Researcher: The target is a bacterial cytoplasmic protein, with this sequence: MVIGACKIVLRIPDSQSLKSKRYIVRKIKDRVRHRFNVSISEVDDQDLWQVTSIGFATVSNDRKIVQSTLDQVVNMVEDMGVGELLDYTIEIL

The starting nanobody, numbered sequentially along its chain, is: QVQLQESGGGLVQPGGSLRLSCAASGSDISKYSIGWYRQPPGKQREWVATINSGGITHYADSVKGRFAISRDNAKNTVYLQMNDLKPEDTAVYYCNAQSLFFNSWGQGTQVTVSS

Folding the sequences together gives this model.
Amino acid sequence: MVIGACKIVLRIPDSQSLKSKRYIVRKIKDRVRHRFNVSISEVDDQDLWQVTSIGFATVSNDRKIVQSTLDQVVNMVEDMGVGELLDYTIEIL
Amino acid sequence: QVQLQESGGGLVQPGGSLRLSCAASGSDISKYSIGWYRQPPGKQREWVATINSGGITHYADSVKGRFAISRDNAKNTVYLQMNDLKPEDTAVYYCNAQSLFFNSWGQGTQVTVSS
């Protein structure tokens, strides 16, 4: 059993309230869950208006599938253009 | 778990400079993405700058060209060089360290820009 986890830190410069940030976070989660079999949530920075930390995880029997899924989710989030990717961290367990 | 202590704040005139330090203990800072945030009087905490574990830097538009974030892994410390300071830079500045499983904050250092 192979488990992959990723945390991204995303700057959302156009957000001016917690409500507007939560809407953008929901849009990210919905897009990602539509295309990928991952568990995804905002895991930190819930009280910041213009920064979010989003964590996601996936499981497979194949390390290459896990790595590819995590990489593709990061690429999708960048391609959505809703914010600036400040950092991300991947670990395969 | 990493513990963070900010220092280097103070009172400075407009156009002046300060260097903030974020000293880490309990863990190697090279494993973390380090951010500087600030909270102006009566306002929400806002992002200022980030340096990731690979050394890539990002800046808020309001500080680009005036502030520089840097990392000294040998001293286990991150710096924020603040030049051409303006009254709107007045805030408590916080250091933040993030990794996959951890999110740690310092206690803050006051920066006051006033004539």

Modeller: Every structure and change in binding described here is a computed prediction, not a measurement.

Researcher: In the first trial, does binding go down after the binder swaps S33P, L100W and F102D, written S33->P/L100->W/F102->D?

Modeller: Yes, predicted binding falls sharply. Originally, S33 in CDR1 hydrogen-bonds to target D87, while in CDR3, L100 rests against target A5, C6, K7 and E91, and F102 grazes K7. The variant has no reliable bound arrangement, and no single swap can be blamed. The starting design remains the parent sequence, the best so far, on which each trial builds.

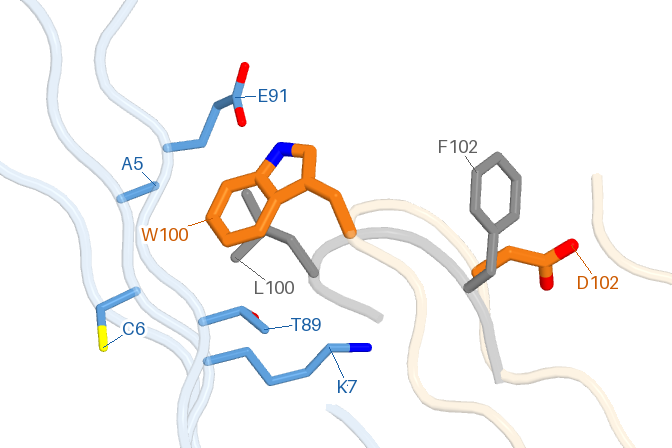
L100->W/F102->D near target A5, K7 and E91, with old side chains gray, new ones orange and target residues blue. Throughout, dashed lines are the polar contacts of just the one model drawn; the text follows the consensus of the predictions, so the two can differ.

Researcher: Is L100->F a favourable change?

Modeller: It is predicted to be neutral, so it is not kept. Phenylalanine covers the same target patch as leucine and also reaches T89. Elsewhere, binder N103 gains a hydrogen bond to target D45, and binder W105 meets target L48. Extra contacts need not make a better design.

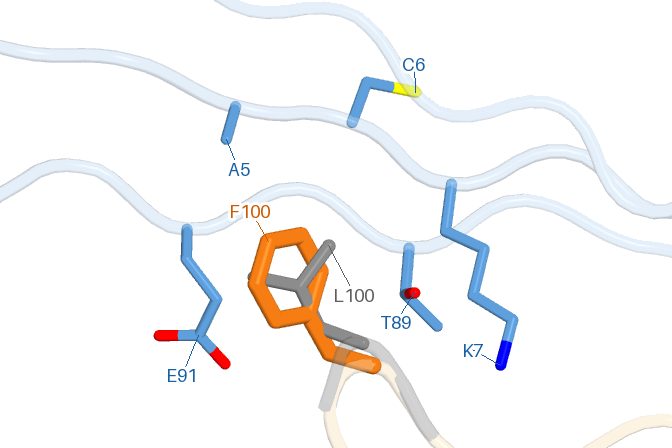
L100->F beside target A5, C6, K7, T89 and E91.

Researcher: Tell me if H58->R, in CDR2, compromises binding.

Modeller: No, modelled binding is intact, though no better, and H58 stays. Histidine hydrogen-bonds to target E84 and lies against E84 and L86. Arginine keeps the L86 contact, forms a salt bridge with E84 and bonds to the target's L85 backbone. The cost of desolvating and ordering a long charged side chain may cancel that gain.

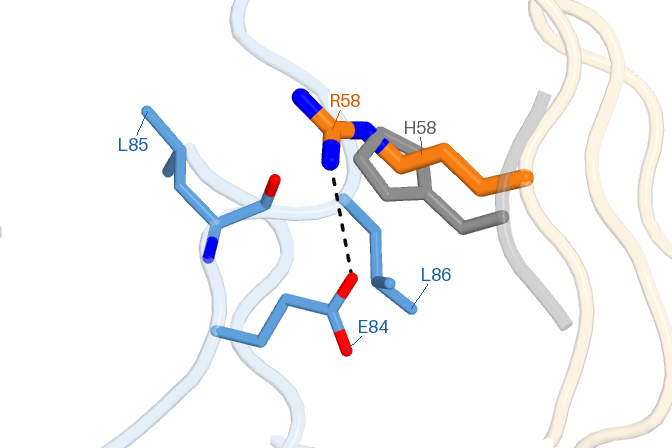
H58->R beside target E84, L85 and L86.

Researcher: How does binding shift, if at all, with Y59->W/S99->V/L100->E?

Modeller: It shifts steeply downward in the prediction, and the swaps are dropped. In the parent sequence, Y59 in CDR2 only brushes target R11, the S99 backbone bonds to target K7, and L100 touches the target patch containing E91. The variant cannot be placed with confidence. A glutamate near E91 could be repelled, but this trial does not separate the swaps.

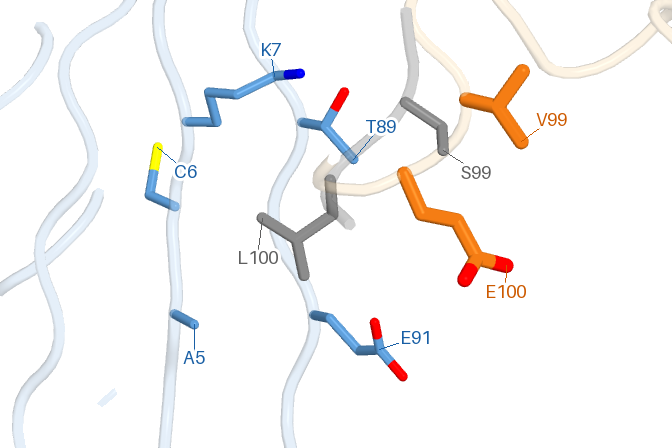
S99->V/L100->E near target A5, K7 and E91.

Researcher: Any binding benefit from L100->Y?

Modeller: None. It is a large predicted liability, so L100 stays. Leucine's fit against target A5, C6, K7 and E91 gives way to a complex with no dependable pose. Since phenylalanine is tolerated, I infer that tyrosine's added hydroxyl is hard to accommodate, for lack of either room or a bonding partner.

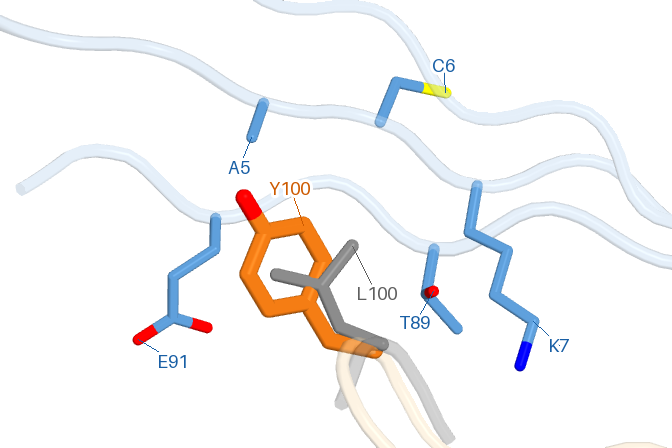
L100->Y near target A5, C6, K7, T89 and E91.

Researcher: Does binding go down after H58->F?

Modeller: No, predicted binding goes up, and F58 enters the parent sequence. The ring still lies against target E84 and L86, though histidine's hydrogen bond is gone. Nearby, binder N52 now bonds to the target's L86 backbone, and binder S53 bonds to target D87 through both backbone and side chain. A nonpolar ring may suit L86 and the carbon stem of E84 better than histidine or arginine does, helping CDR2 settle.

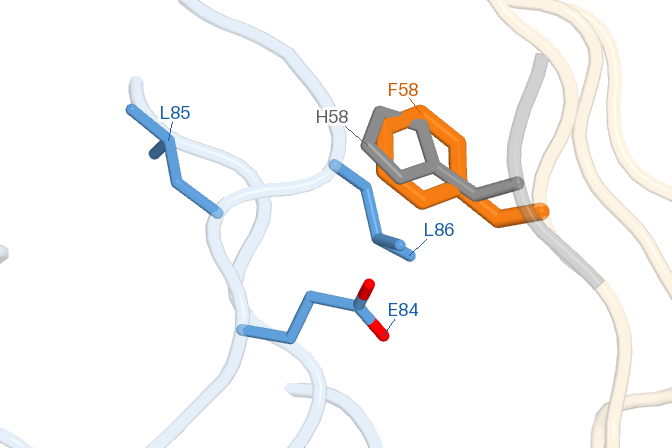
H58->F beside target E84, L85 and L86.

Researcher: Is G54->R, also in CDR2, favourable for binding?

Modeller: Yes, the prediction is favourable, and R54 is carried forward with F58. Glycine makes no lasting contact. Arginine forms a salt bridge with target D87, hydrogen-bonds to the backbone of target Y88 and leans on that residue. Its reach and positive charge appear well matched to this acidic stretch of strand.

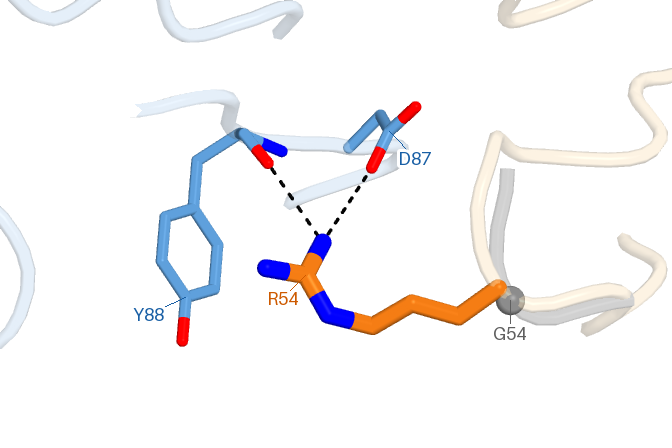
G54->R beside target D87 and Y88.

Researcher: Tell me whether T57->I compromises binding.

Modeller: No, binding is expected to stay about the same, and T57 remains. Neither threonine nor isoleucine at this CDR2 position steadily touches the target, so the added hydrophobicity presumably has nothing to act on. Binder W105 loses its contact with target L48, at no evident cost.

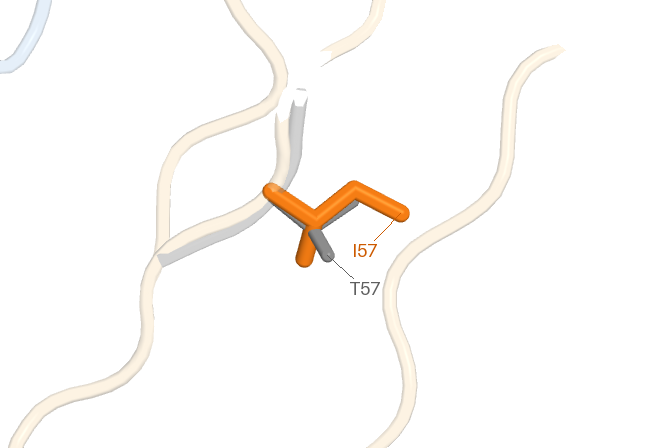
T57->I, with no target residue close enough to be drawn.

Researcher: How does binding shift with Q98->S, in CDR3?

Modeller: It doesn't shift appreciably in the prediction, so the parent sequence stands. Glutamine hydrogen-bonds to the target's K7, D45 and S53, whereas the shorter serine reaches only K7. Binder N103 also loses its bond to target D44. The lost bonds may be worth little more than the bonds to water that replace them.

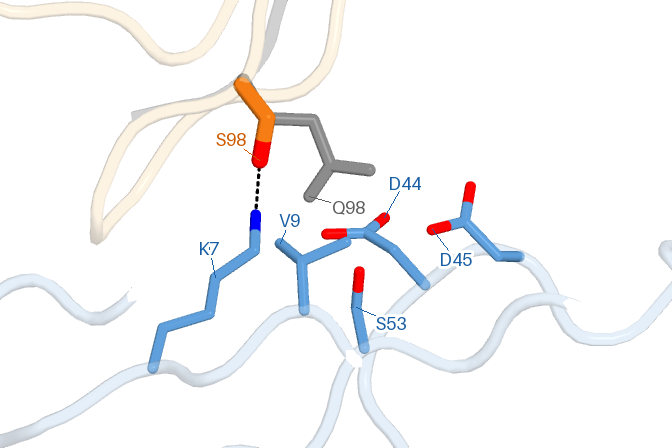
Q98->S near target K7, D44, D45 and S53.

Researcher: Any benefit from Q98->S/S99->A/F102->G?

Modeller: No predicted benefit and no harm, so the set is not adopted. S98 again keeps only the bond to target K7. A99 preserves serine's backbone bond to that lysine, and G102 makes a backbone bond to it where phenylalanine made only glancing contact. CDR3 seems to hold K7 largely through its main chain.

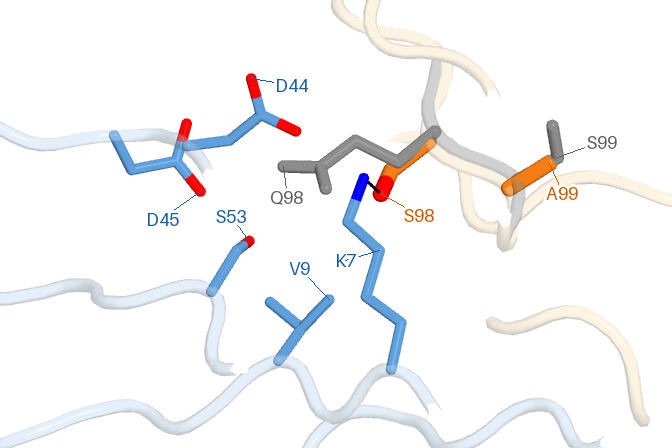
Q98->S/S99->A near target K7, D44, D45 and S53.

Researcher: Does binding go down after N52->S/S53->T/R54->L in the binder's CDR2?

Modeller: Yes, computed binding goes down, and the parent sequence is retained. S52 still touches target D87 but lacks asparagine's bond to the target's L86 backbone. T53 keeps serine's bonds to D87 and adds some packing, while L54 loses arginine's hold on target D87 and Y88. The losses at 52 and 54 are both plausible causes, which this trial cannot separate.

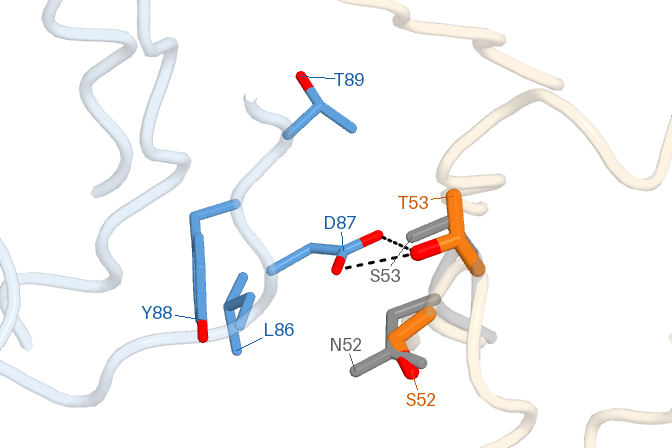
N52->S/S53->T beside target L86, D87, Y88 and T89.

Researcher: Is S99->A favourable on its own?

Modeller: It is neutral in the prediction, so S99 stays. Both residues bond to target K7 through the backbone, which probably explains why the serine hydroxyl is dispensable.

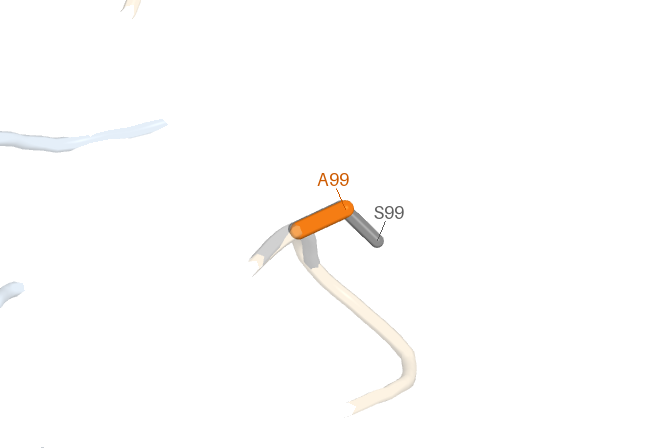
S99->A, with no target residue near enough to be drawn.

Researcher: Tell me if Q98->T compromises binding.

Modeller: No, predicted binding holds level, and the parent sequence is unchanged. Like serine, threonine keeps the hydrogen bond to target K7 and gives up glutamine's bonds to target D45 and S53. A small polar residue seems sufficient, even a branched one.

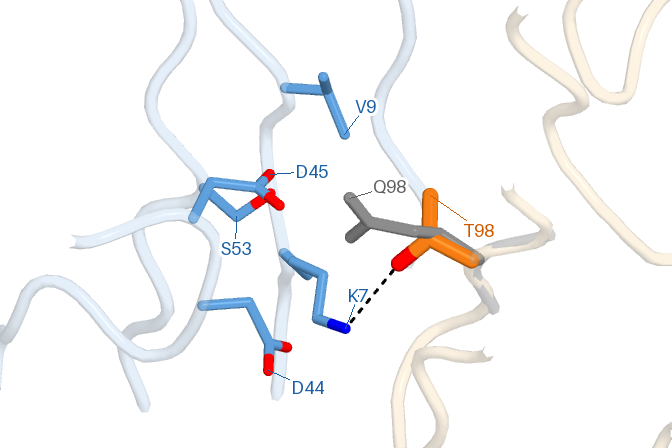
Q98->T near target K7, D44, D45 and S53.

Researcher: How does binding shift, if at all, with the binder swaps S53->T/Q98->N/F102->S?

Modeller: No real shift is predicted, and they are not kept. T53 retains serine's bonds to target D87 and also presses against it. N98 bonds to target K7 and S53 but not D45, which binder N103 picks up. S102 turns a faint contact with target K7 into a backbone bond, as glycine does. These conservative or peripheral changes appear to rearrange contacts without net gain.

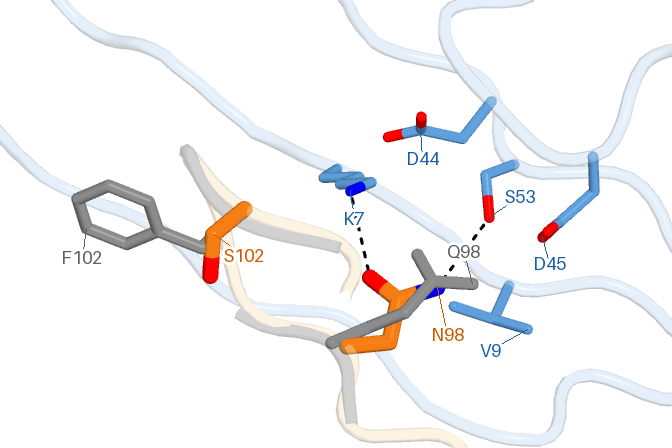
Q98->N/F102->S near target K7, D44, D45 and S53.

Researcher: Any binding benefit from L100->V?

Modeller: Neither benefit nor harm is predicted, so leucine stays. Valine keeps target A5 and E91, trades C6 and K7 for T89 and I90, and makes a backbone bond to T89. Binder F101 now meets target A5 and E91, and binder S33 bonds to target D87, but binder W105 leaves target L48. The patch seems to accept nonpolar side chains of several shapes.

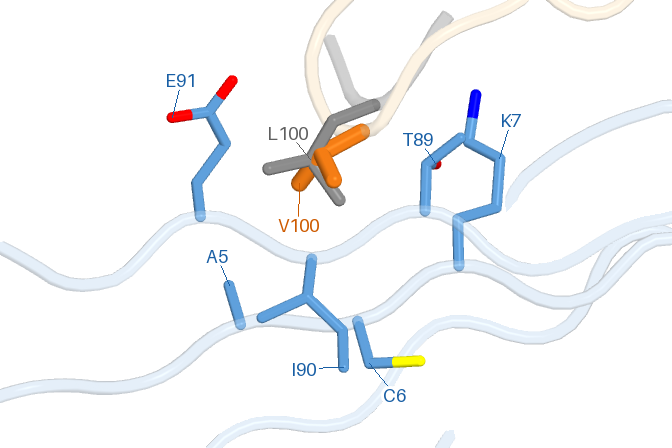
L100->V near target A5, K7, T89, I90 and E91.

Researcher: Does binding go down after R54->A?

Modeller: Yes, modelled binding drops, and R54 is retained. Alanine has no stable contact with the target, so the salt bridge to D87 and the bonding and packing at Y88 disappear. This isolates the arginine's contribution, and suggests that its loss explains at least part of the decline in the trial containing R54->L.

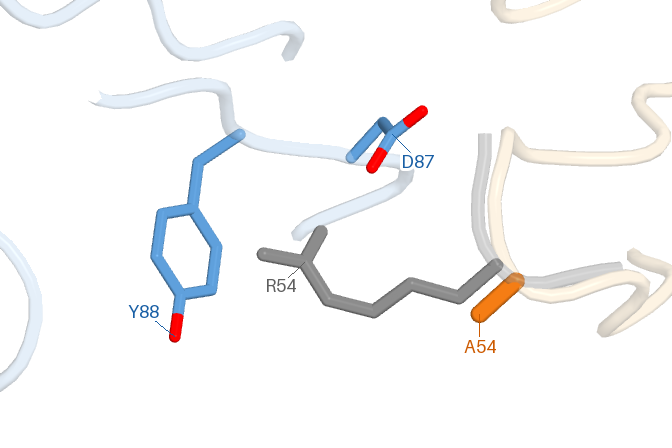
R54->A near target D87 and Y88.

Researcher: Is S33->Y/Q98->S/S99->A a favourable change?

Modeller: Yes, it is predicted to be favourable, and all three swaps join the parent sequence. Where S33 touches only target D87, tyrosine spreads across target V9, L86 and D87. S98 keeps just the bond to target K7, and A99 keeps the backbone bond to it. Those two swaps are each neutral alone, so tyrosine's cover of nonpolar surface is the likeliest cause, although no trial has it by itself.

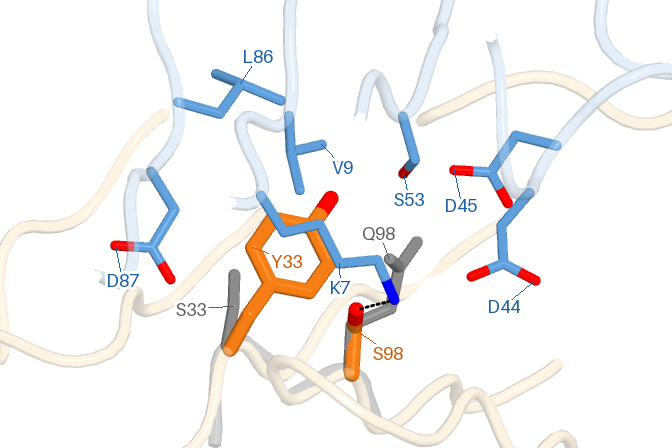
S33->Y/Q98->S near target K7, V9, L86 and D87.

Researcher: Which design is best overall?

Modeller: The one carrying S33->Y/G54->R/H58->F/Q98->S/S99->A. It is predicted to bind far better than the starting nanobody, with a confidently modelled interface. Its sequence is: QVQLQESGGGLVQPGGSLRLSCAASGSDISKYYIGWYRQPPGKQREWVATINSRGITFYADSVKGRFAISRDNAKNTVYLQMNDLKPEDTAVYYCNASALFFNSWGQGTQVTVSS

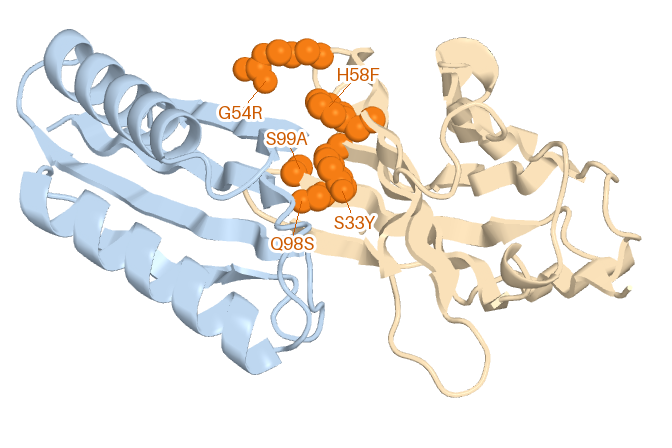
The whole final complex, with the target pale blue, the binder pale orange and side chains that differ from the start as orange spheres.

Researcher: What does this target want from a binder?

Modeller: The predictions favour a firm hold on the target strand from E84 to Y88. That means arginine at binder position 54 to reach target D87 and Y88, a nonpolar ring at 58 against target E84 and L86, and probably tyrosine at 33 over target V9 and L86. Binder N52 and a small hydroxyl residue at 53 supply hydrogen bonds along the same strand.

In CDR3, they favour a nonpolar residue at 100, with leucine, phenylalanine and valine about equal. Position 98 accepts several polar side chains that reach target K7, and 99 can be serine or alanine. The framework also contributes contacts, though no trial varies them: binder Y37, R45 and W105 meet target L48, binder Q44 meets target W49, and binder W47 covers target R11, V51 and L86.

The predictions argue against removing the binder's R54 or putting tyrosine at 100. Tryptophan and glutamate at 100 are suspect too, though each appears only alongside other swaps. They also give little reason to chase extra polar contacts around 98, or a salt bridge at 58, where nonpolar packing fares better.